# Mutating an antibody Fv against a DUF4255 domain-containing protein

The binder covers a surface of strand, helix and loop on a DUF4255 domain-containing protein from Acetobacteraceae. Exposed backbone, charged side chains and nonpolar patches lie close together there.

Target sequence: MDGSILGDASLSLQRMLEDEIRISFPDTSVSLESPKLARPNAPGEMVVSLWLHRVSRQADMLNHPPRRIGPDRVEAPRLPIDLHFLATPLGGDAVTRQRLLGVTLQALQANAVLAADRLAAPLVAAGIDALRLHLEPYDTEDLARLWHALSEPFELCAAYVVDFVLLPAGSQPRPAARVVDRRLRFGAAPAVAG

Starting Fv: VH: QVQLVQSGGEVKKPGASVKVSCKASGYIFRQSDISWVRQAPGQGLEWMGWISPRNGKTNYEQKFQGRVTMTTDTSTGTAYMELRSLTSDDTAVYYCARDNQEVYGPDPGDGLDVWGQGTTVTVSS VL: DIQLTQSPDSLAVSLGERATINCKSSQSLYDSFFEFNELAWYQQKPGQPPKLLIYWGSTRASGVPDRFSGSGSGTDFTLTISSLQAEDVAVYYCQQRYTAPYTFGGGTKVDIK

A model of the two together, with the target as the first chain:
């Protein structure tokens, strides 16, 4: 199956987050759609939107040799790409959404490193060893700009950045395997319908 | 509008320091790096380094390593470049520029897509 | 460090005619992961800051007229102005964005003949 590394990363995060959330909220799903498109229409239905809204390069990692971190140790190689996600609880009443956000934050923090056994198989086959998740502390102005693009009322949300850890050099991946997703398409995101 | 507004021109003596400010507006400041580029009179563009507002990491061109400090204040959306131990060779216009690295999203690009108006620094005895 | 050599140093072209500026890199700027070239072109008019024209080797920045186009790959790149206008009198710079330091070419001055 031809797939994009971005899609497989999104699916891996979706599965992890949904499994964790359902411990406390058994009827809640995680959607990869934007908050606008993911908003539930059934009374009492709860959804967490996990929306990939930006992809950026990691300038400080571009085309650099692995950094040394000790006499005989080298920093694990990473793909020079950051995935920017927005996690937004939707539906229910305000207190329930706040509780769901808390559970969401706990899940993301507890799974800050998503190891290979938790990843979609195509990622592992491509030489991805882990996904790393980092909270992105947006201020009020930042959030206002993000929600303006959606043309939706502001919702409490958490912003996360995700990057890719590659298998260590001793794994001897084939060159094609490490750059398997040569079909990644870069450019302007589709316009967000108002 | 995306805009970078720099502090005014300065005249300095050799051995002094200068600190140039660059106030950003109209975009999410933490999402893009700020590069500093200078241009001596009648000369081309010289890349000095960049700073990432997201994490404060910097990358300085070797000739400025040890003499330059780049910082940001994310609460005001402002970047700063301080150059120490000035000589007459440092007389130039100093620019800040947004370093766009977005490969997918609402504003994709790769390069210095927004520039400040420039700050003239003159070093003379 | 990656060296960029622009040619010619200066160029005089009649209004409405084609201007061609070359930029040669000391090593390939093609990024096989992203599948684009890490080269940008800038225009600088007298007394103004530079303005981004082209990124990824051939993609026009927003608001840049169609007469500007970038081409080439690897080590050899070209900026073409298909029909020179009076407002195109400027110095043009290439910049590699493959690895730091993100060096610029020496510039090409374009004038009207």
């Amino acid at each position: 199956m031809d797939g994009s590394i971005l899609g497989d990363a999104s699916l891996s995060l979706q599965r992890m987050l949904e499994d964790e959330i359902r411990i406390s909220f058994p009827d809640t799903s995680v959607s990869l759609e934007s908050p606008k498109l993911a908003r539930p229409n059934a009374p009492g239905e709860m959804v967490v939107s996990l929306w990939l809204h930006r992809v950026s390069r990691q300038a400080d990692m571009l085309n650099h040799p692995p950094r040394r971190i000790g006499p005989d140790r080298v920093e694990a190689p990473r793909l020079p790409i950051d995935l920017h996600f927005l996690a937004t609880p939707l539906g229910g009443d305000a207190v329930t959404r706040q509780r769901l956000l808390g559970v969401t934050l706990q899940a993301l923090q507890a799974n800050a490193v998503l190891a290979a056994d938790r990843l979609a198989a195509p990622l592992v086959a491509a030489g991805i060893d882990a996904l790393r998740l980092h909270l992105e502390p947006y201020d009020t102005e930042d959030l206002a700009r993000l929600w303006h693009a959606l043309s939706e009322p502001f919702e409490l949300c958490a912003a996360y950045v995700v990057d890719f850890v590659l298998l260590p050099a001793g794994s001897q991946p084939r060159p094609a395997a490490r750059v398997v997703d040569r079909r990644l398409r870069f450019g302007a995101a589709p316009a967000v319908a108002g | 509008q995306v805009q970078l507004v720099q502090s005014g021109g300065e005249v300095k003596k050799p051995g002094a320091s200068v600190k140039v400010s660059c106030k950003a507006s109209g975009y999410i400041f933490r999402q893009s790096d700020i590069s500093w580029v200078r241009q001596a009179p009648g000369q081309g563009l010289e890349w000095m380094g960049w700073i990432s507002p997201r994490n404060g990491k910097t990358n300085y061109e070797q000739k400025f390593q040890g003499r330059v400090t780049m910082t940001t204040d994310t609460s005001t959306g402002t970047a700063y470049m301080e150059l120490r131990s000035l000589t007459s060779d440092d007389t130039a216009v100093y620019y800040c520029a947004r370093d766009n690295q977005e490969v997918y999203g609402p504003d994709p690009g790769d390069g210095l897509d927004v520039w400040g108006q420039g700050t003239t620094v003159t070093v003379s005895s | 460090d990656i060296q960029l050599t622009q040619s010619p140093d200066s160029l005089a072209v009649s209004l409405g005619e084609r201007a061609t500026i070359n930029c040669k890199s000391s090593q390939s700027l093609y990024d096989s992961f992203f599948e684009f070239n890490e080269l940008a072109w800038y225009q600088q008019k007298p007394g103004q800051p530079p303005k981004l024209l082209i990124y990824w080797g051939s993609t026009r920045a927003s608001g840049v007229p169609d007469r500007f186009s970038g081409s080439g790959s690897g080590t050899d790149f070209t900026l073409t102005i298909s029909s020179l206008q009076a407002e195109d009198v400027a110095v043009y710079y290439c910049q590699q964005r493959y690895t730091a330091p993100y060096t610029f070419g020496g510039g090409t001055k374009v004038d009207i003949k």

Numbering is sequential along each chain, not by an antibody convention. Binder residues are labelled heavy or light; unlabelled contact partners belong to the target. All structures and effects come from comparing computer predictions, and none is measured.

At the start, CDR-H3 pairs with the target strand around Val55, while heavy Asp110 and light Glu38 form salt bridges with target Arg57. Each design is made from, and compared with, the best so far: the baseline.

## Design 1

Heavy V103I/Y104F leaves predicted affinity about the same. Both CDR-H3 residues keep their backbone hydrogen bonds with target Val55, although heavy Ile103 loses Phe186 and Gly187, and heavy Phe104 loses Ala189 and Pro190. The strand pairing may matter more than these outer contacts. The baseline is unchanged.

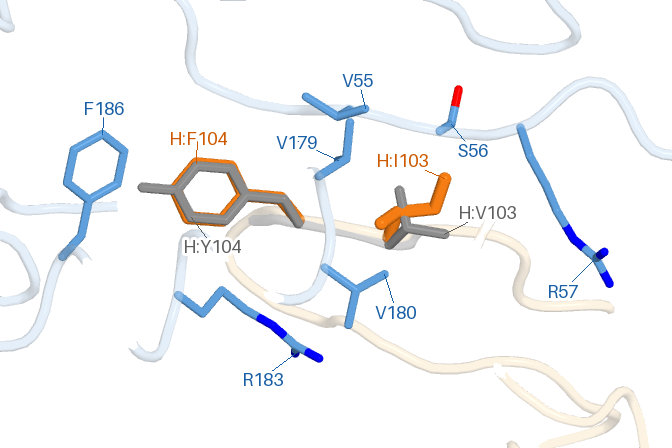
Heavy V103I/Y104F near target Val55, Arg57 and Phe186, with old side chains gray, new ones orange and target residues blue. Each close-up shows one of several predicted models, with close polar atoms joined by dashes; the description keeps to bonds found in a majority of the models.

## Design 2

With heavy Q101N/light A100L, predicted affinity increases. Heavy Asn101 preserves the glutamine's contacts with target Arg57. In CDR-L3, light Ala100 has no steady partner, whereas leucine lies against target Leu62 and hydrogen-bonds through its backbone to Asn63. Light Phe33 also gains Ile5 and Ile81. Added nonpolar contact is a plausible cause, though neither mutation is tested alone. This design becomes the baseline.

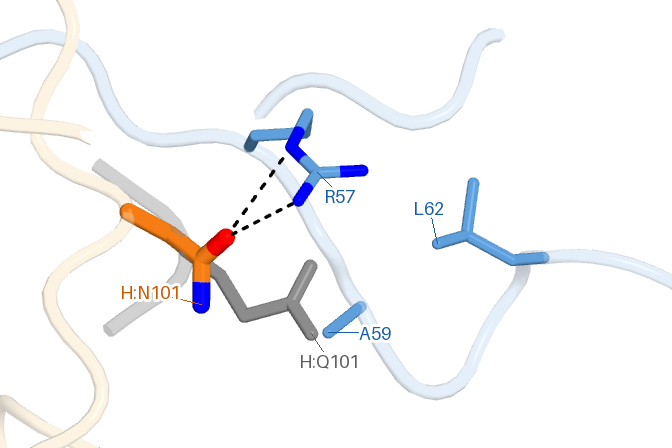
Heavy Q101N beside target Arg57, Ala59 and Leu62.

## Design 3

Heavy V103P/D110Y scores far below the baseline, and no reliable binding arrangement emerges. Proline lacks the backbone NH used in strand pairing, here with target Val55, and tyrosine cannot replace heavy Asp110's salt bridge to Arg57. Either CDR-H3 change could be responsible, and both are discarded.

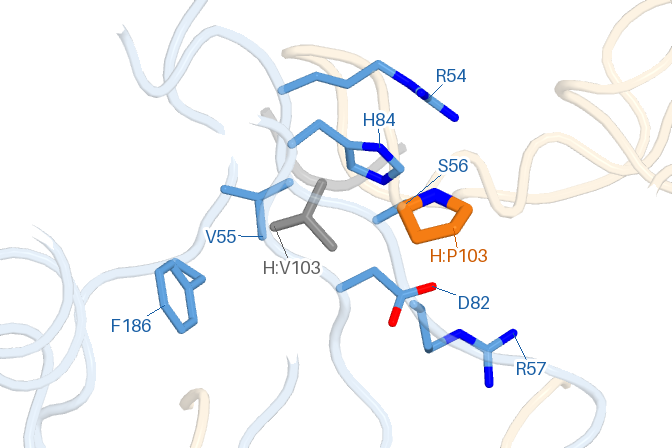
Heavy V103P laid onto the earlier design's pose, near target Val55, Arg57 and Phe186.

## Design 4

Heavy Y27Q/light F33V is expected to reduce affinity. Heavy position 27 only grazes target Arg145 with either side chain. In CDR-L1, light Phe33 covers target Met1, Ile5, Leu79 and Ile81, but valine makes no lasting contact, and the binder shifts. The smaller residue probably cannot reach this hydrophobic patch. The baseline stands.

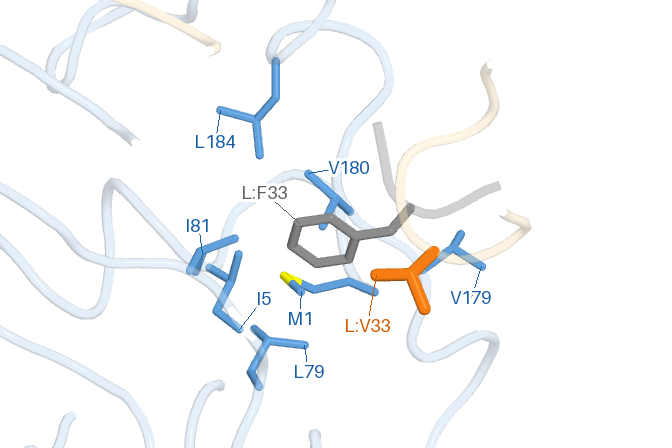
Light F33V near target Met1, Ile5, Leu79 and Ile81.

## Design 5

Heavy E102S/P106I scores level with the baseline and is not kept. In CDR-H3, serine gives up the salt bridge to target Arg54, while isoleucine retains Ala149 but loses Leu150. Heavy Asn101 gains a hydrogen bond to Arg54, which may compensate for the missing charge pair.

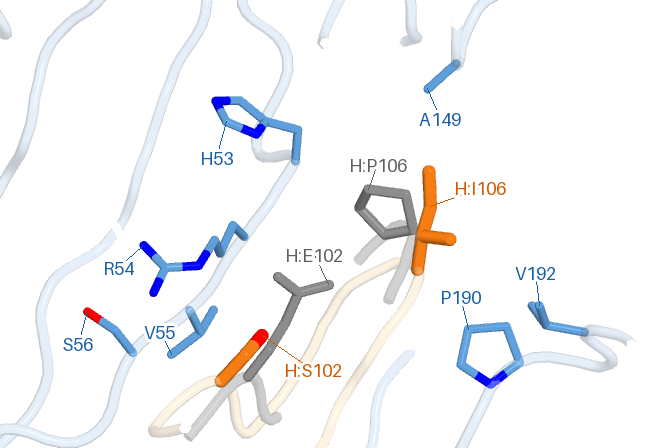
Heavy E102S/P106I near target Arg54, Val55 and Ala149.

## Design 6

Predicted affinity decreases with heavy I28Y/Y104H. In CDR-H1, tyrosine keeps the isoleucine's contacts with target Tyr138 and Asp142 but loses Arg145 and Leu146. Heavy His104 still pairs with Val55. The binder shifts, and heavy Gln31 loses its hydrogen bond to Tyr138. A poorer fit against the target helix may contribute, as may the more polar ring at heavy 104. Neither mutation is kept.

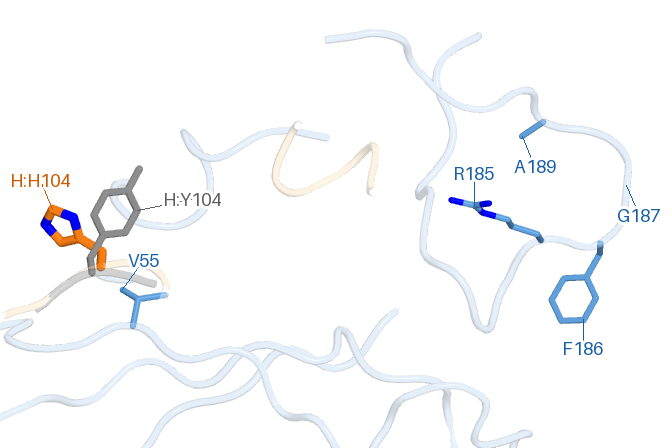
Heavy Y104H near target Val55, Phe186 and Ala189.

## Design 7

Heavy G105W/light L100Q is computed to be strongly unfavorable, with no dependable model of the complex. Heavy Gly105 sits at the fringe of target His53 and Arg54, where tryptophan may crowd the interface or distort CDR-H3. Glutamine puts a polar group where light Leu100 meets target Leu62. The effects cannot be separated, and the baseline remains.

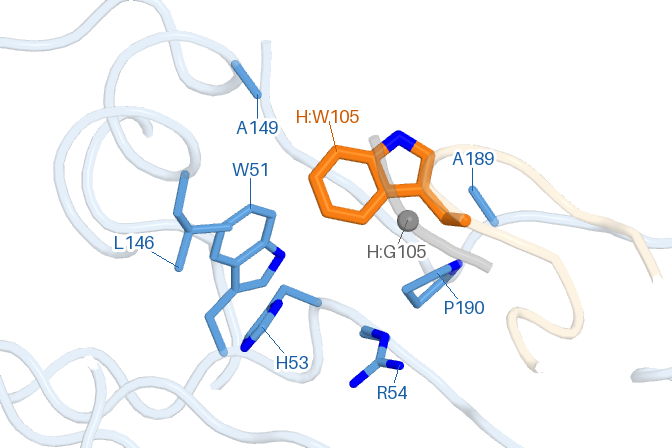
Heavy G105W near target His53, Arg54 and Leu146.

## Design 8

Heavy I28R/light R97V scores below the baseline and is dropped. Heavy Arg28 forms salt bridges with target Glu136 and Asp142, but loses Arg145 and Leu146 and approaches the positive Arg54. In CDR-L3, valine removes a like-charge pairing with Arg57 and keeps the backbone hydrogen bond. Heavy Gln31's bond to Tyr138 disappears again. Both replacements of heavy Ile28 give up Leu146, suggesting that nonpolar fit there outweighs new salt bridges.

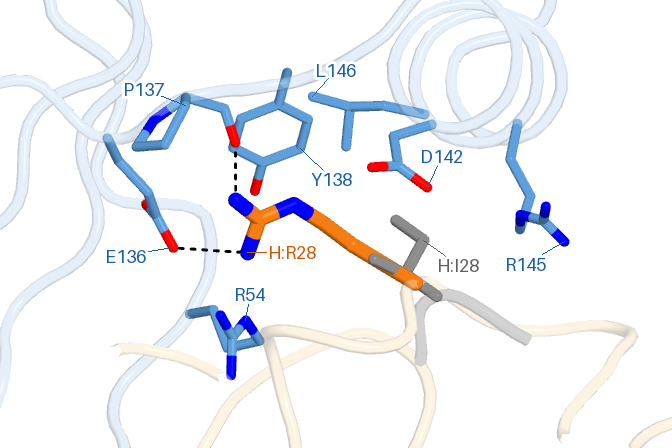
Heavy I28R among target Arg54, Glu136, Asp142 and Leu146.

## Design 9

Heavy Q31H/light L100G makes little difference to predicted affinity. In CDR-H1, histidine retains the hydrogen bonds to target Arg54 and Tyr138 and adds packing against Tyr138. Light Gly100 loses Leu62 and Asn63, only brushing His64. A gain and a loss may cancel. The baseline is unchanged.

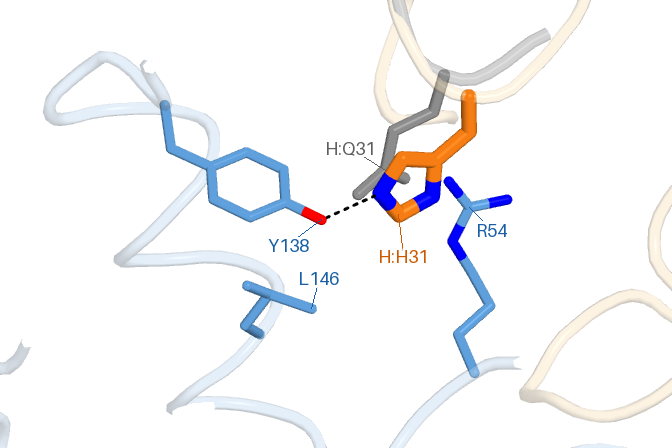
Heavy Q31H beside target Arg54, Tyr138 and Leu146.

## Design 10

Heavy P108V/light L100F is expected to enhance affinity. In CDR-H3, valine reaches target Gly187 and Ala189, where the baseline's proline has no steady contact. Light Phe100 trades Leu62 and Asn63 for Ala59 and Asp60, and light Asp31 gains a hydrogen bond to Asn63. Either new side chain may help by covering more surface. This is the new baseline.

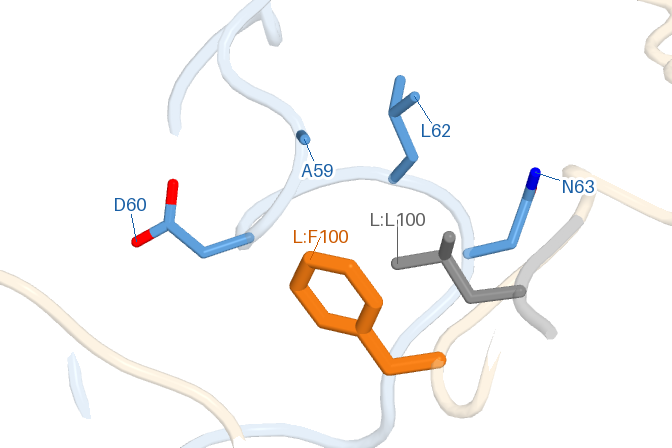
Light L100F beside target Ala59, Asp60, Leu62 and Asn63.

## Design 11

Predicted affinity holds steady with heavy Y27F/light F34L. Heavy position 27 remains marginal at target Arg145. In CDR-L1, leucine keeps Arg57 but loses the phenylalanine's contacts with Leu62, Pro80, Ile81 and Phe186. New hydrogen bonds from light Arg97 and light Tyr102 to Arg57 may offset this. The mutations are not carried forward.

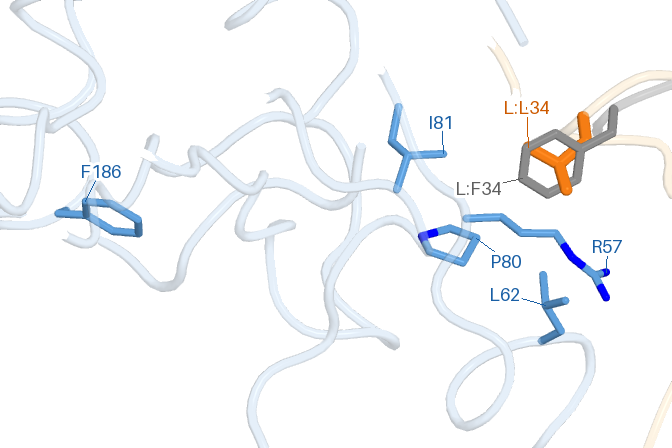
Light F34L near target Arg57, Leu62, Pro80, Ile81 and Phe186.

## Design 12

Heavy Y104N/light F100L is computed to be unfavorable. Heavy Asn104 still pairs with target Val55 but loses the tyrosine's packing on His53, Arg54 and Ala189. Light Leu100 touches Ala59 and Asp60 as phenylalanine does. Since designs with histidine or asparagine at heavy 104 score lower and the one with phenylalanine does not, a large aromatic ring seems preferable. The baseline stays.

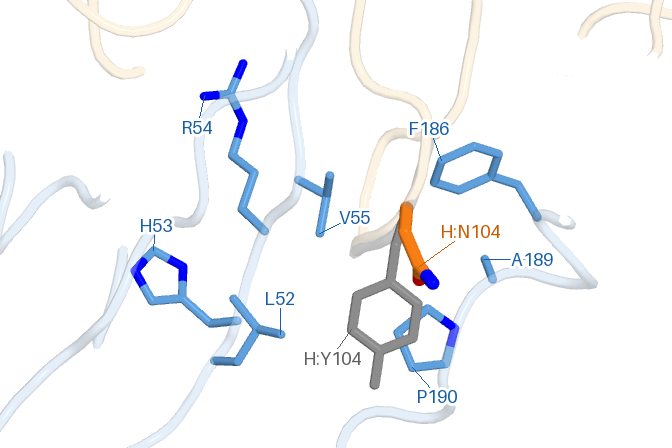
Heavy Y104N near target His53, Arg54, Val55 and Ala189.

## Design 13

With heavy V103S/light E38I, predicted affinity decreases sharply, and the model settles on no trustworthy placement. Serine offers less nonpolar surface than heavy Val103 to target Val55, Arg57 and Phe186. Isoleucine in CDR-L1 removes the acid that pairs with Arg57. As in design 3, the strand position and a salt bridge change together, so the cause is unresolved. Both mutations are discarded.

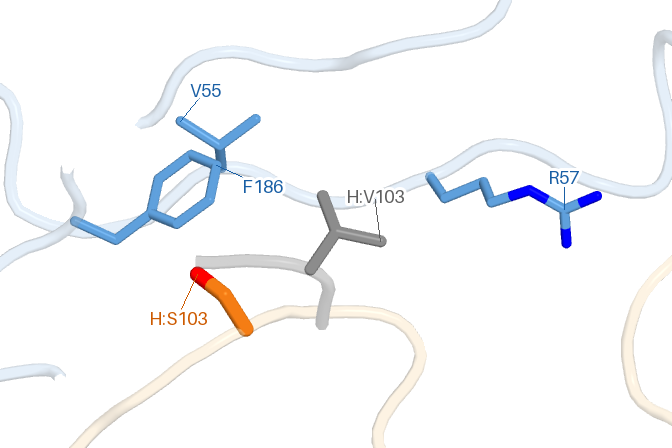
Heavy V103S beside target Val55, Arg57 and Phe186.

## Design 14

Light E38Y/Y102W scores below the baseline and is not retained. Light Tyr38 rests against target Arg57 but cannot form a salt bridge. In CDR-L3, tryptophan makes fuller contact with Ala59 than tyrosine does, while light Asp31 loses its bond to Asn63. Added aromatic packing apparently does not repay the lost polar contacts.

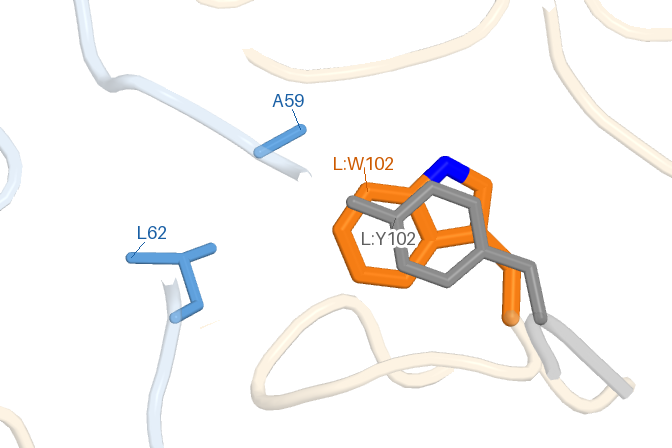
Light Y102W near target Ala59 and Leu62.

## Design 15

Heavy Q31H/light W56D scores above the baseline. Histidine again adds packing on target Tyr138 while preserving the hydrogen bonds. In CDR-L2, aspartate loses the tryptophan's contact with Gly187 and finds no regular partner, so direct contacts reveal no benefit there. The histidine may help, consistent with design 9, but it is never tested alone. Both mutations are kept.

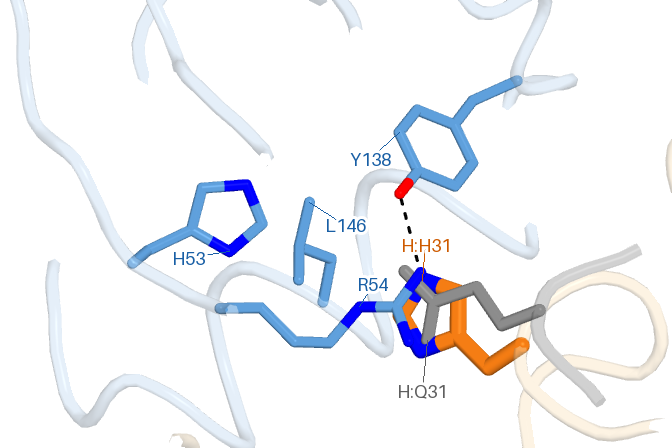
Heavy Q31H near target His53, Arg54, Tyr138 and Leu146.

## The final design

Design 15 is the best overall, carrying heavy Q31H/Q101N/P108V and light W56D/A100F relative to the start. It scores far above the starting Fv, with a confidently predicted interface.

Final Fv: VH: QVQLVQSGGEVKKPGASVKVSCKASGYIFRHSDISWVRQAPGQGLEWMGWISPRNGKTNYEQKFQGRVTMTTDTSTGTAYMELRSLTSDDTAVYYCARDNNEVYGPDVGDGLDVWGQGTTVTVSS VL: DIQLTQSPDSLAVSLGERATINCKSSQSLYDSFFEFNELAWYQQKPGQPPKLLIYDGSTRASGVPDRFSGSGSGTDFTLTISSLQAEDVAVYYCQQRYTFPYTFGGGTKVDIK

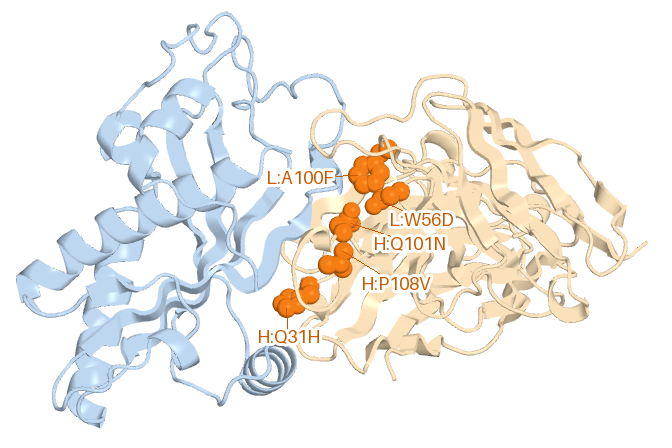
The final complex, with the target pale blue, the binder pale orange and side chains that differ from the start as orange spheres.

## What this target wants

The predictions favor CDR-H3 backbone pairing with target Val55 and Arg57, with valine or isoleucine at heavy 103 and tyrosine or phenylalanine at heavy 104. They also favor acids at heavy 110 and light 38 facing Arg57: every design removing either scores lower, though always with a second mutation.

Around this core, the preferred designs have heavy Ile28 against the Leu146 helix, heavy His31 against Tyr138, light Phe33 on the Leu79 and Ile81 patch, and a large hydrophobic residue at light 100 near Ala59 to Leu62. Heavy 102 and light 34 appear more tolerant.

On this paired evidence, the changes to avoid are proline or serine at heavy 103, smaller polar residues at heavy 104, tryptophan at heavy 105, tyrosine or arginine at heavy 28, valine at light 33, and loss of negative charge beside target Arg57.